# A nanobody against a Ruminococcus thioredoxin family protein

The nanobody covered a patch of a thioredoxin family protein from Ruminococcus, made up of the C-terminal helix, the tail after it and the end of a neighbouring helix. This surface mixed charged side chains with exposed tyrosines. All structures and binding outcomes here were computed, and none was measured.

Target sequence: MLLLPVIEIRGNSKEIFNNKDLYIVDFYASWCNPCKILLPTIEEVGRKENITIYKCNIDDNTELTKNFHIMSVPTLVFVKDGQEMKRLSGVHSKDEILTEYYSLRDSEL

Starting nanobody: EVQLVESGGGLVQAGESLRLSCAASGSIFDANLVGWYRQPPGKQREGVAAIYRGDHTKYAESVKGRFAISKANAKNTVYLQMNSLRPEDTAVYYCKVSKGGTDYWGQGTQVTVSS

Structure prediction before any mutation:
């Protein structure tokens, strides 16, 4: 069984903090049209680059949303070893998302 | 799958220059990262220089101002210009390309800098 790289979070699950690798949290809402525009990009980034992306509906995960101080959707939060490293608000291209991800992954330079 | 072949290493005297080349068997224009790493004798491999998607570059502090990374997408080749070489730059130099969720490494080329 293949592990899916784009994973929906339910019930304010805090299990994402057990993941010590670099990952992305996509905070979105069902009523958010820019989030719908971003969705194909998120799926492509996760699938093609095998990047773990947790999708977090703000209406279904109110505690997680508050803990990250999310003020707008869509917001992409980059997390490494349980710590927020960077965030991008609004719609971004695949190239912008990948540039940020790989710059953070190879931070030892 | 991408195969990488480094060339341009050798024995040089301190203060001289070398240019390393890394020929890739496939396209590198869409790579997320192309870079050079080195393993000094008896030490762990360390990063030297990288170009990320969007042409952002990073350098190790020990080589800033002396080394320059570049790429020629039309030739699927990554370069490392190494100026003002020092004995502590002695290492096996490896090329890396990150593409499609996979990291590809070359076999390495030896650079030896004598005083």
């Amino acid at each position: 069984m293949l592990l899916l790289p784009v994973i929906e979070i339910r019930g304010n699950s805090k299990e994402i903090f057990n993941n010590k690798d670099l990952y992305i949290v996509d905070f979105y809402a069902s009523w958010c049209n820019p989030c719908k525009i971003l969705l194909p990009t998120i799926e492509e980034v996760g699938r093609k680059e095998n990047i773990t992306i947790y999708k977090c509906n703000i209406d279904d995960n109110t505690e997680l949303t508050k803990n990250f101080h999310i003020m707008s959707v869509p917001t992409l939060v980059f997390v490494k070893d349980g710590q927020e490293m960077k965030r991008l608000s609004g719609v971004h291209s695949k190239d912008e998302i990948l540039t940020e991800y790989y710059s953070l992954r190879d931070s030892e330079l | 799958e991408v195969q990488l072949v480094e060339s341009g290493g050798g024995l040089v005297q301190a203060g001289e220059s070398l240019r390393l080349s890394c020929a890739a068997s496939g396209s590198i224009f869409d790579a997320n990262l192309v870079g050079w790493y080195r393993q000094p004798p008896g030490k762990q491999r360390e990063g030297v220089a990288a170009i990320y998607r969007g042409d952002h570059t990073k350098y190790a502090e020990s080589v800033k101002g002396r080394f320059a990374i570049s790429k020629a997408n039309a030739k699927n080749t990554v370069y490392l210009q190494m100026n003002s070489l020092r004995p502590e730059d002695t290492a096996v130099y490896y090329c890396k390309v990150s593409k499609g969720g996979t990291d590809y490494w070359g076999q390495g080329t030896q650079v030896t800098v004598s005083s």

Numbering runs sequentially along each chain and follows no antibody scheme. At the start, the binder's N32 in CDR1 and Y52 in CDR2 lay against target Y102. Binder R53 formed a salt bridge with target D95, while in CDR3, K96 and D103 paired with target D106 and R105, respectively. Each trial was built on and compared with the reference, the best design up to that point.

## Trial 1: K58->Y

K58->Y in CDR2 was predicted to impair binding. The lysine had hydrogen-bonded to target S103, and with tyrosine the binder could not be placed reliably. A rigid ring may be a poor substitute for a flexible, charged donor here.

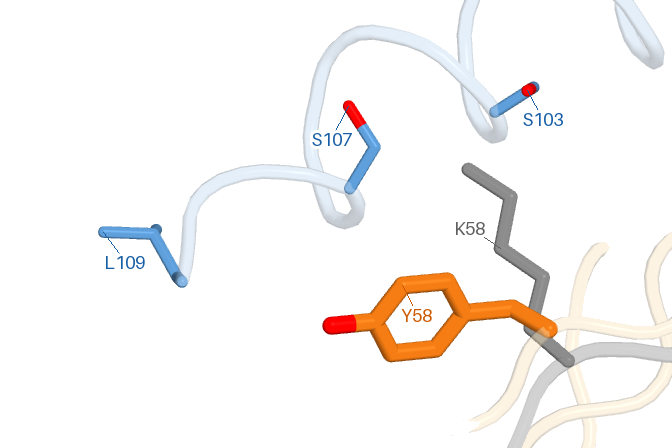
K58->Y near target S103, S107 and L109, with the old side chain gray, the new one orange and target residues blue. The close-ups each come from a single predicted structure, whose polar contacts are dashed; the discussion ignores those that don't recur across predictions.

## Trial 2: Y52->W

Y52->W underperformed in silico. This CDR2 tyrosine had rested against target Y102 and S103, whereas the tryptophan variant had no dependable pose. The larger ring possibly did not fit against the helix.

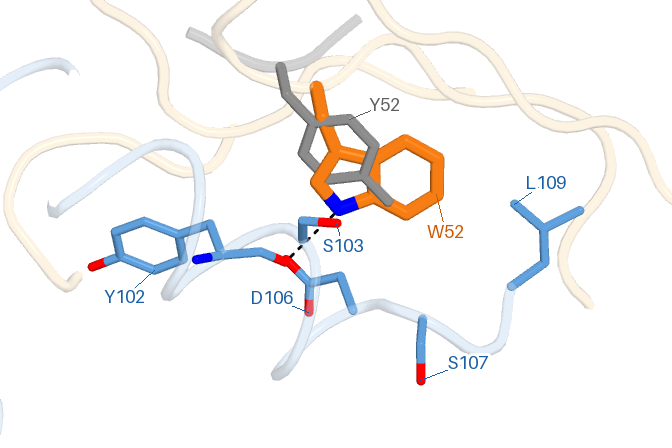
Y52->W beside target Y102, S103 and D106.

## Trial 3: Y59->G + S98->N

The predicted effect of Y59->G + S98->N was positive, and the pair entered the reference. In CDR3, binder residue 98 traded a hydrogen bond to target R105 for packing on Y102. In CDR2, Y59 had made no steady contact, and glycine only grazed target L109.

Binder Y52 gained a hydrogen bond to target D106, and K58 one to the S103 backbone, while K96 lost its salt bridge to D106. Neither change could be credited separately.

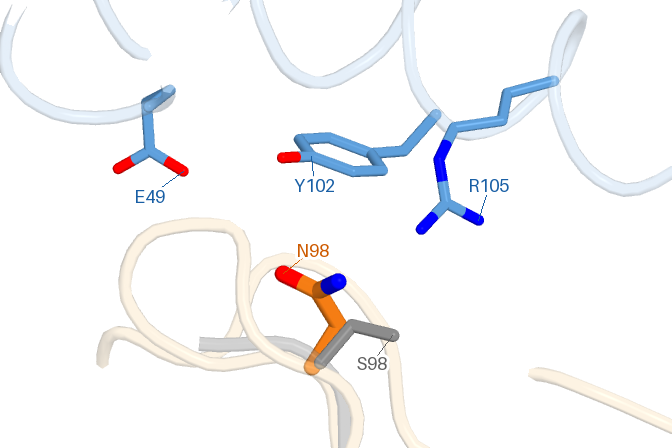
S98->N with target E49, Y102 and R105.

## Trial 4: N32->D + G54->A + G101->Q

N32->D + G54->A + G101->Q was superior by the score and became the reference. Binder G101 had offered only a backbone hydrogen bond to target E49. Glutamine, whose amide can both donate and accept, bonded to target Y101, R105 and the N50 backbone, and its main chain also bonded to R105. Binder G100 gained a backbone bond to target Y102.

Binder D32 stayed on target Y102 but replaced a hydrogen bond to E49 with a like-charge approach, and A54 in CDR2 brushed target D95 and T99. Binder K58 lost its bond to the S103 backbone, and N98 its packing on Y102. The glutamine's network plausibly outweighed these costs, though it was not tested alone.

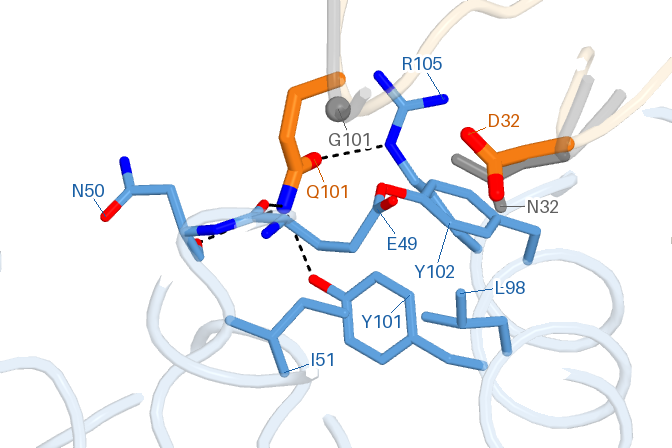
G101->Q and N32->D among target E49, N50, Y101, Y102 and R105.

## Trial 5: N98->S

N98->S, restoring the original serine, was predicted to improve binding and was kept. Both side chains made only glancing contact with target R105, so the contacts did not explain the gain.

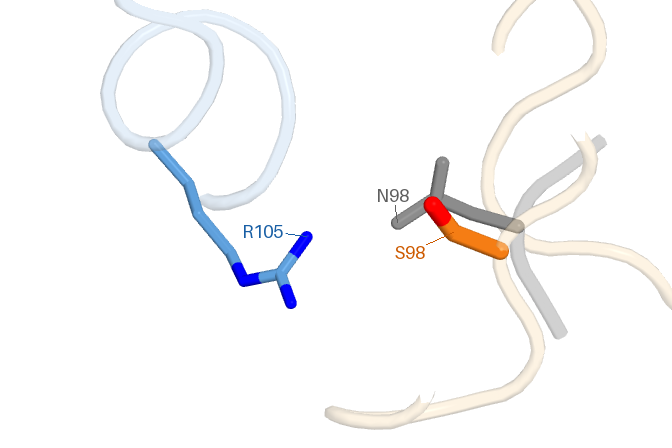
N98->S next to target R105.

## Trial 6: F29->D + D32->S + G59->Y + G100->Q

F29->D + D32->S + G59->Y + G100->Q outperformed the reference in silico and replaced it. Binder S32 kept the packing on target Y102 without putting a negative charge beside E49. Q100 retained the backbone bond to target Y102 and added a hydrogen bond to the K48 backbone. Binder S98 now packed on target Y102, and Q101 gained packing on target Y101 and a backbone bond to Y102.

Binder position 29 in CDR1 had no steady contact either way, and position 59 still just skimmed target L109. Charge relief and a better anchored CDR3 were likely contributors, but could not be separated.

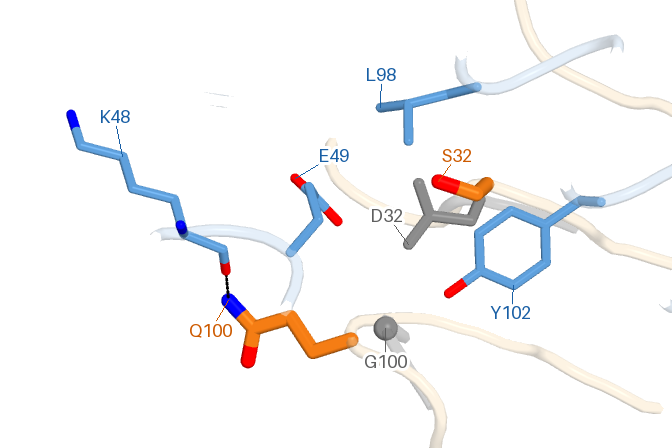
D32->S and G100->Q with target K48, E49 and Y102.

## Trial 7: S32->D + L33->Y + T102->S

S32->D + L33->Y + T102->S was far inferior by the score. Binder D32 hydrogen-bonded to target Y102 but again sat near the like-charged E49. In CDR1, L33 had packed on target D106, and tyrosine spread onto Y102 as well. Binder residue 102 in CDR3 remained marginal to target R105.

Binder Y52 lost its packing on target T99, and R53 its packing on D95, suggesting that the bulkier residue 33 may have disturbed CDR2.

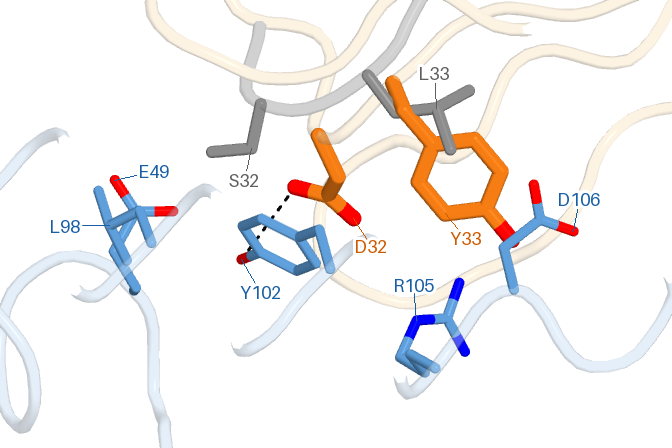
S32->D and L33->Y near target E49, Y102 and D106.

## Trial 8: R53->Y + Y59->F + S98->L + D103->N

The predicted effect of R53->Y + Y59->F + S98->L + D103->N was strongly negative. Binder R53 had formed salt bridges with target E49 and D95. Tyrosine kept the packing on D95 and L98 and hydrogen-bonded to K94, but could not supply the charge. Binder N103 likewise lost the salt bridge to target R105. Binder F59 and L98 made much the same contacts as their predecessors, so the lost charge pairs were the likelier cause.

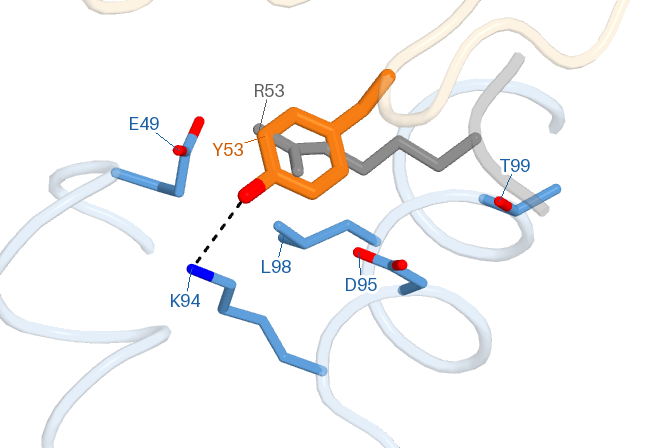
R53->Y with target E49, K94, D95 and L98.

## Trial 9: L33->V

L33->V alone was predicted to impair binding severely. The shorter, beta-branched valine packed on target Y102 instead of D106. Binder Y37, in the framework, lost its hydrogen bond to D106 and its packing on D106 and E108, although S98 gained a bond to target R105. Leucine's shape may have helped seat the target's tail against the framework.

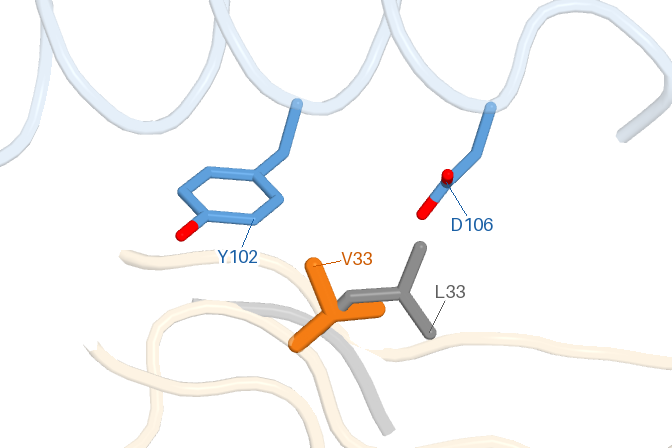
L33->V beside target Y102 and D106.

## Trial 10: L33->Q + A50->K

L33->Q + A50->K underperformed by a wide margin in silico, and its placement was uncertain. Binder L33 had packed on target D106, and A50 in CDR2 had lightly touched D106 and L109. Lysine might seem to suit the aspartate, but a long side chain may have lacked room, and leucine's nonpolar surface was lost too.

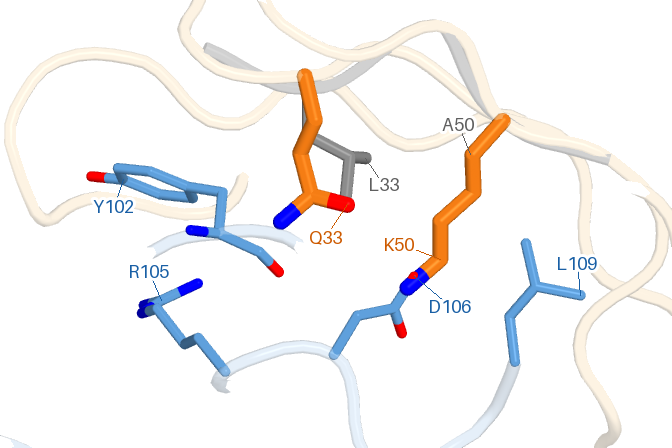
A50->K and L33->Q, laid onto the earlier design's pose, near target D106 and L109.

## Trial 11: L33->E + K96->A

L33->E + K96->A was much inferior by the score, with no trustworthy pose. Alanine removed the positive charge that binder K96 had held near target R105, but glutamate put an acid where leucine had met target D106. Repulsion there may have overwhelmed any relief.

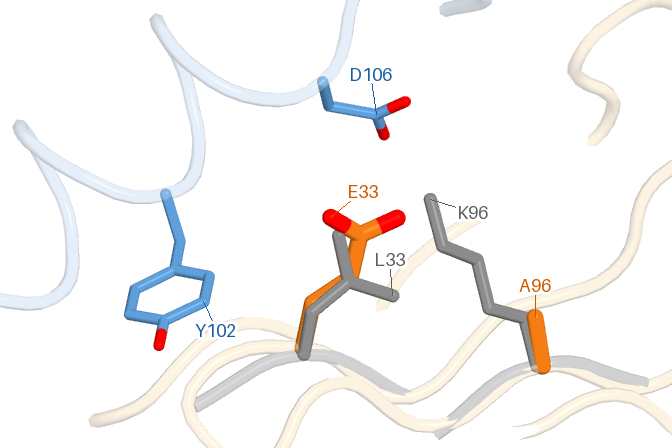
L33->E and K96->A, laid onto the earlier design's pose, with target Y102 and D106.

## Trial 12: L33->P + T102->V

For L33->P + T102->V, the predicted effect was sharply negative, and the binder had no settled position. Binder T102 had hardly touched target R105, so suspicion fell more on the proline, which replaced leucine's packing on target D106 with a ring that constrains the backbone.

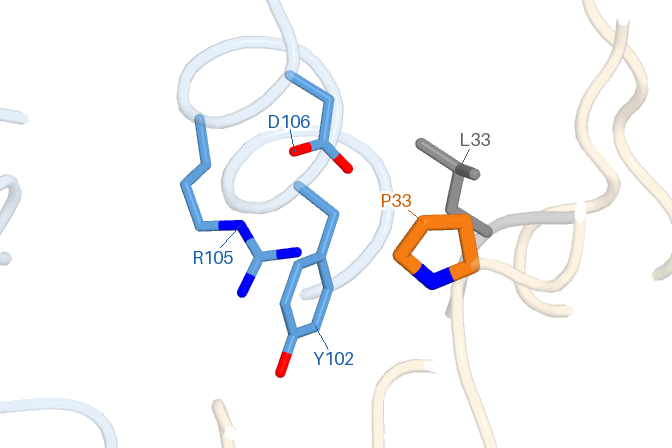
L33->P near target Y102, R105 and D106.

## Trial 13: D103->M

D103->M was predicted to impair binding greatly. The binder's aspartate had paired with target R105, which neutral methionine cannot do, and no reliable complex emerged. That salt bridge appeared to be an anchor for CDR3.

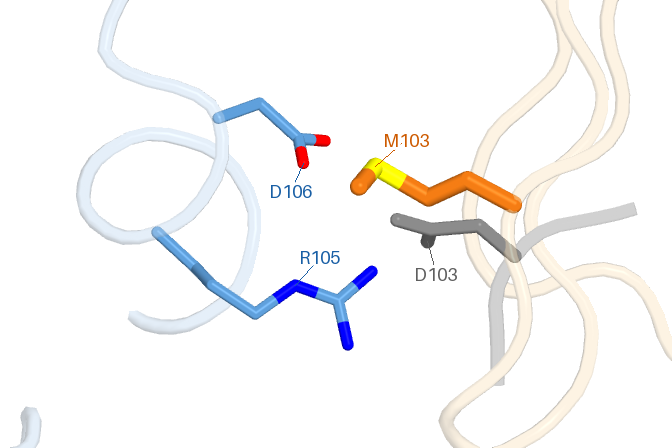
D103->M with target R105 and D106.

## Trial 14: D103->E

D103->E fell far below the reference in silico despite keeping the charge. Glutamate made no steady contact in place of the salt bridge to target R105. Binder Q100 also lost its bonds to target K48 and Y102, while S32 and Q101 gained bonds to target E49. The position seemed to need aspartate's length as well as its charge.

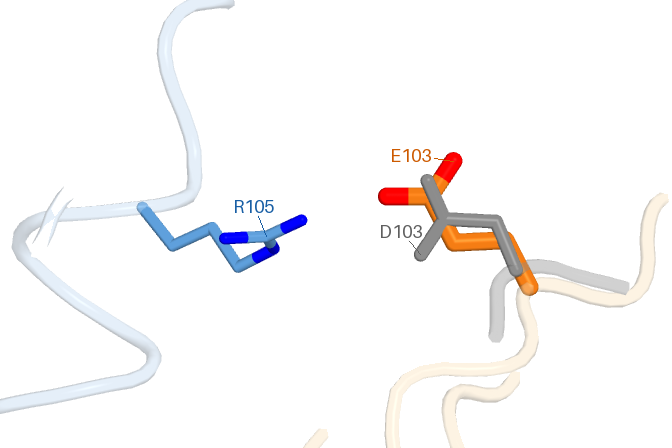
D103->E beside target R105.

## Trial 15: L33->P

L33->P on its own was markedly inferior by the score and again left the pose unresolved. Replacing the leucine that had packed on target D106 was thus enough to cause a large predicted loss without T102->V.

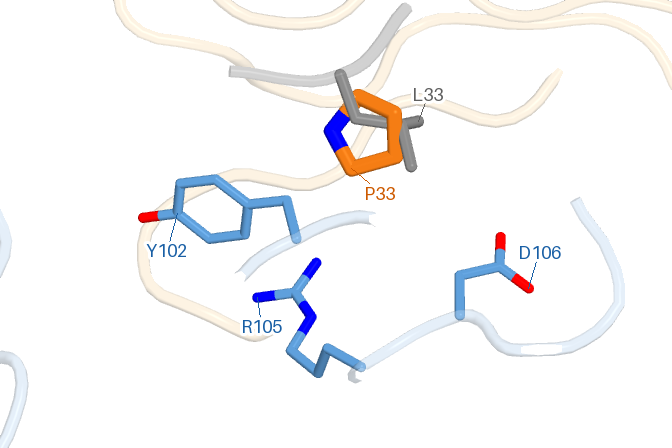
L33->P with target Y102, R105 and D106.

## Trial 16: R53->T

The predicted effect of R53->T was negative. Threonine still packed on target D95, but gave up the salt bridges to E49 and D95, the packing on L98 and the backbone bond to T99. Arginine's reach and charge were apparently worth its closeness to target K94.

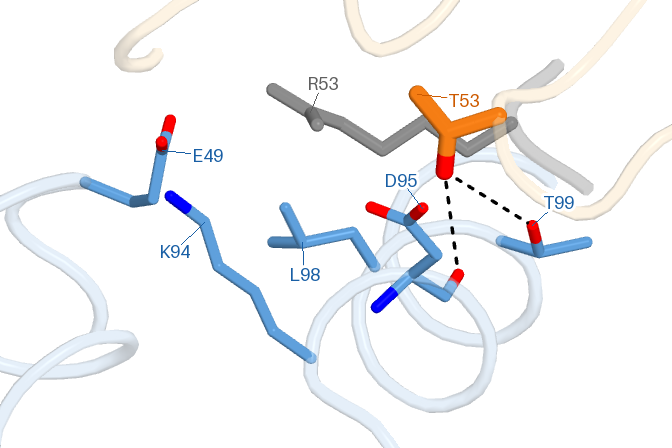
R53->T among target E49, K94, D95, L98 and T99.

## Trial 17: S32->N + Q100->G + Q101->R

S32->N + Q100->G + Q101->R underperformed in silico. Binder N32 added hydrogen bonds to target E49 and Y102, but R53 lost its salt bridge to E49, and G100 could not bond to the target's K48 backbone. Binder R101 reached target D21 for a salt bridge, yet lost glutamine's bond to the N50 backbone and brought positive charge close to R105. The new contacts apparently did not repay these losses.

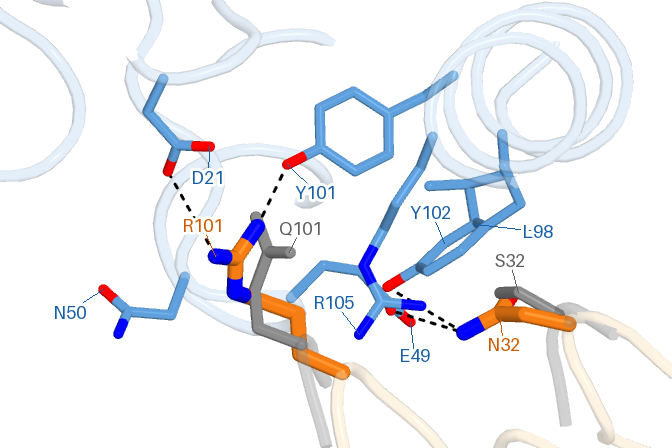
Q101->R and S32->N with target D21, E49, N50 and R105.

## Trial 18: L33->I + Q101->R

L33->I + Q101->R was predicted to impair binding heavily. Isoleucine kept the packing on target D106 and also met Y102. Binder R101 again paired with target D21 while crowding the like-charged R105, and it lost glutamine's hydrogen bonds to target Y101, Y102 and R105. Either change could have contributed.

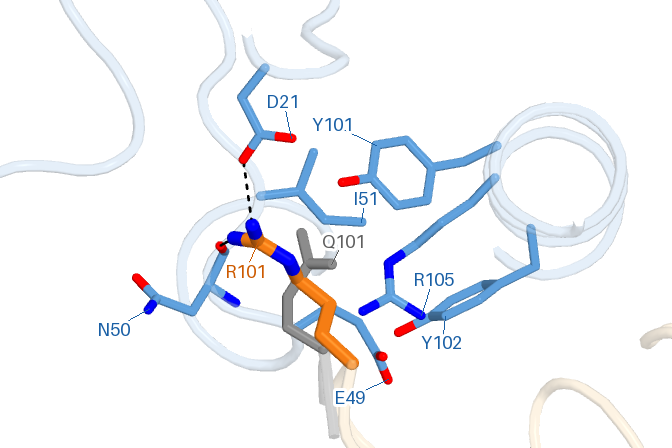
Q101->R near target D21, N50, Y101 and R105.

## The resulting design

The best design was the reference set in trial 6, which differed from the start by F29->D + N32->S + G54->A + G100->Q + G101->Q. It was far superior to the start by the score, and its interface was predicted with confidence.

Final sequence: EVQLVESGGGLVQAGESLRLSCAASGSIDDASLVGWYRQPPGKQREGVAAIYRADHTKYAESVKGRFAISKANAKNTVYLQMNSLRPEDTAVYYCKVSKQQTDYWGQGTQVTVSS

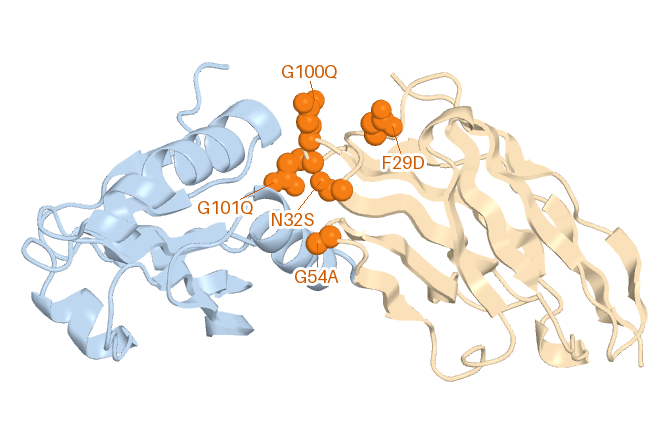
The final complex, with the target pale blue, the binder pale orange and side chains that differ from the start as orange spheres.

## What the predictions favored

The predictions favored leucine at binder position 33, against target D106, and aspartate at 103, paired with target R105. Every variant that replaced either fared far worse, even with similar side chains. In CDR2, they preferred tyrosine at 52 along the target helix, arginine at 53 between target E49 and D95, and lysine at 58, which ended up against target L109. The framework's Y37, R45 and G47 held the target's tail at D106 and E108, but were never varied.

Serine was preferred to asparagine at binder position 98. With less certainty, because they arrived in groups, the predictions favored a small neutral residue at 32 on target Y102, and glutamines at 100 and 101 for hydrogen bonds around target K48, N50, Y101 and R105. They argued against a larger ring at 52 and, more tentatively, against a long side chain at 50, an acid beside target E49 or D106, and an arginine at 101 beside target R105.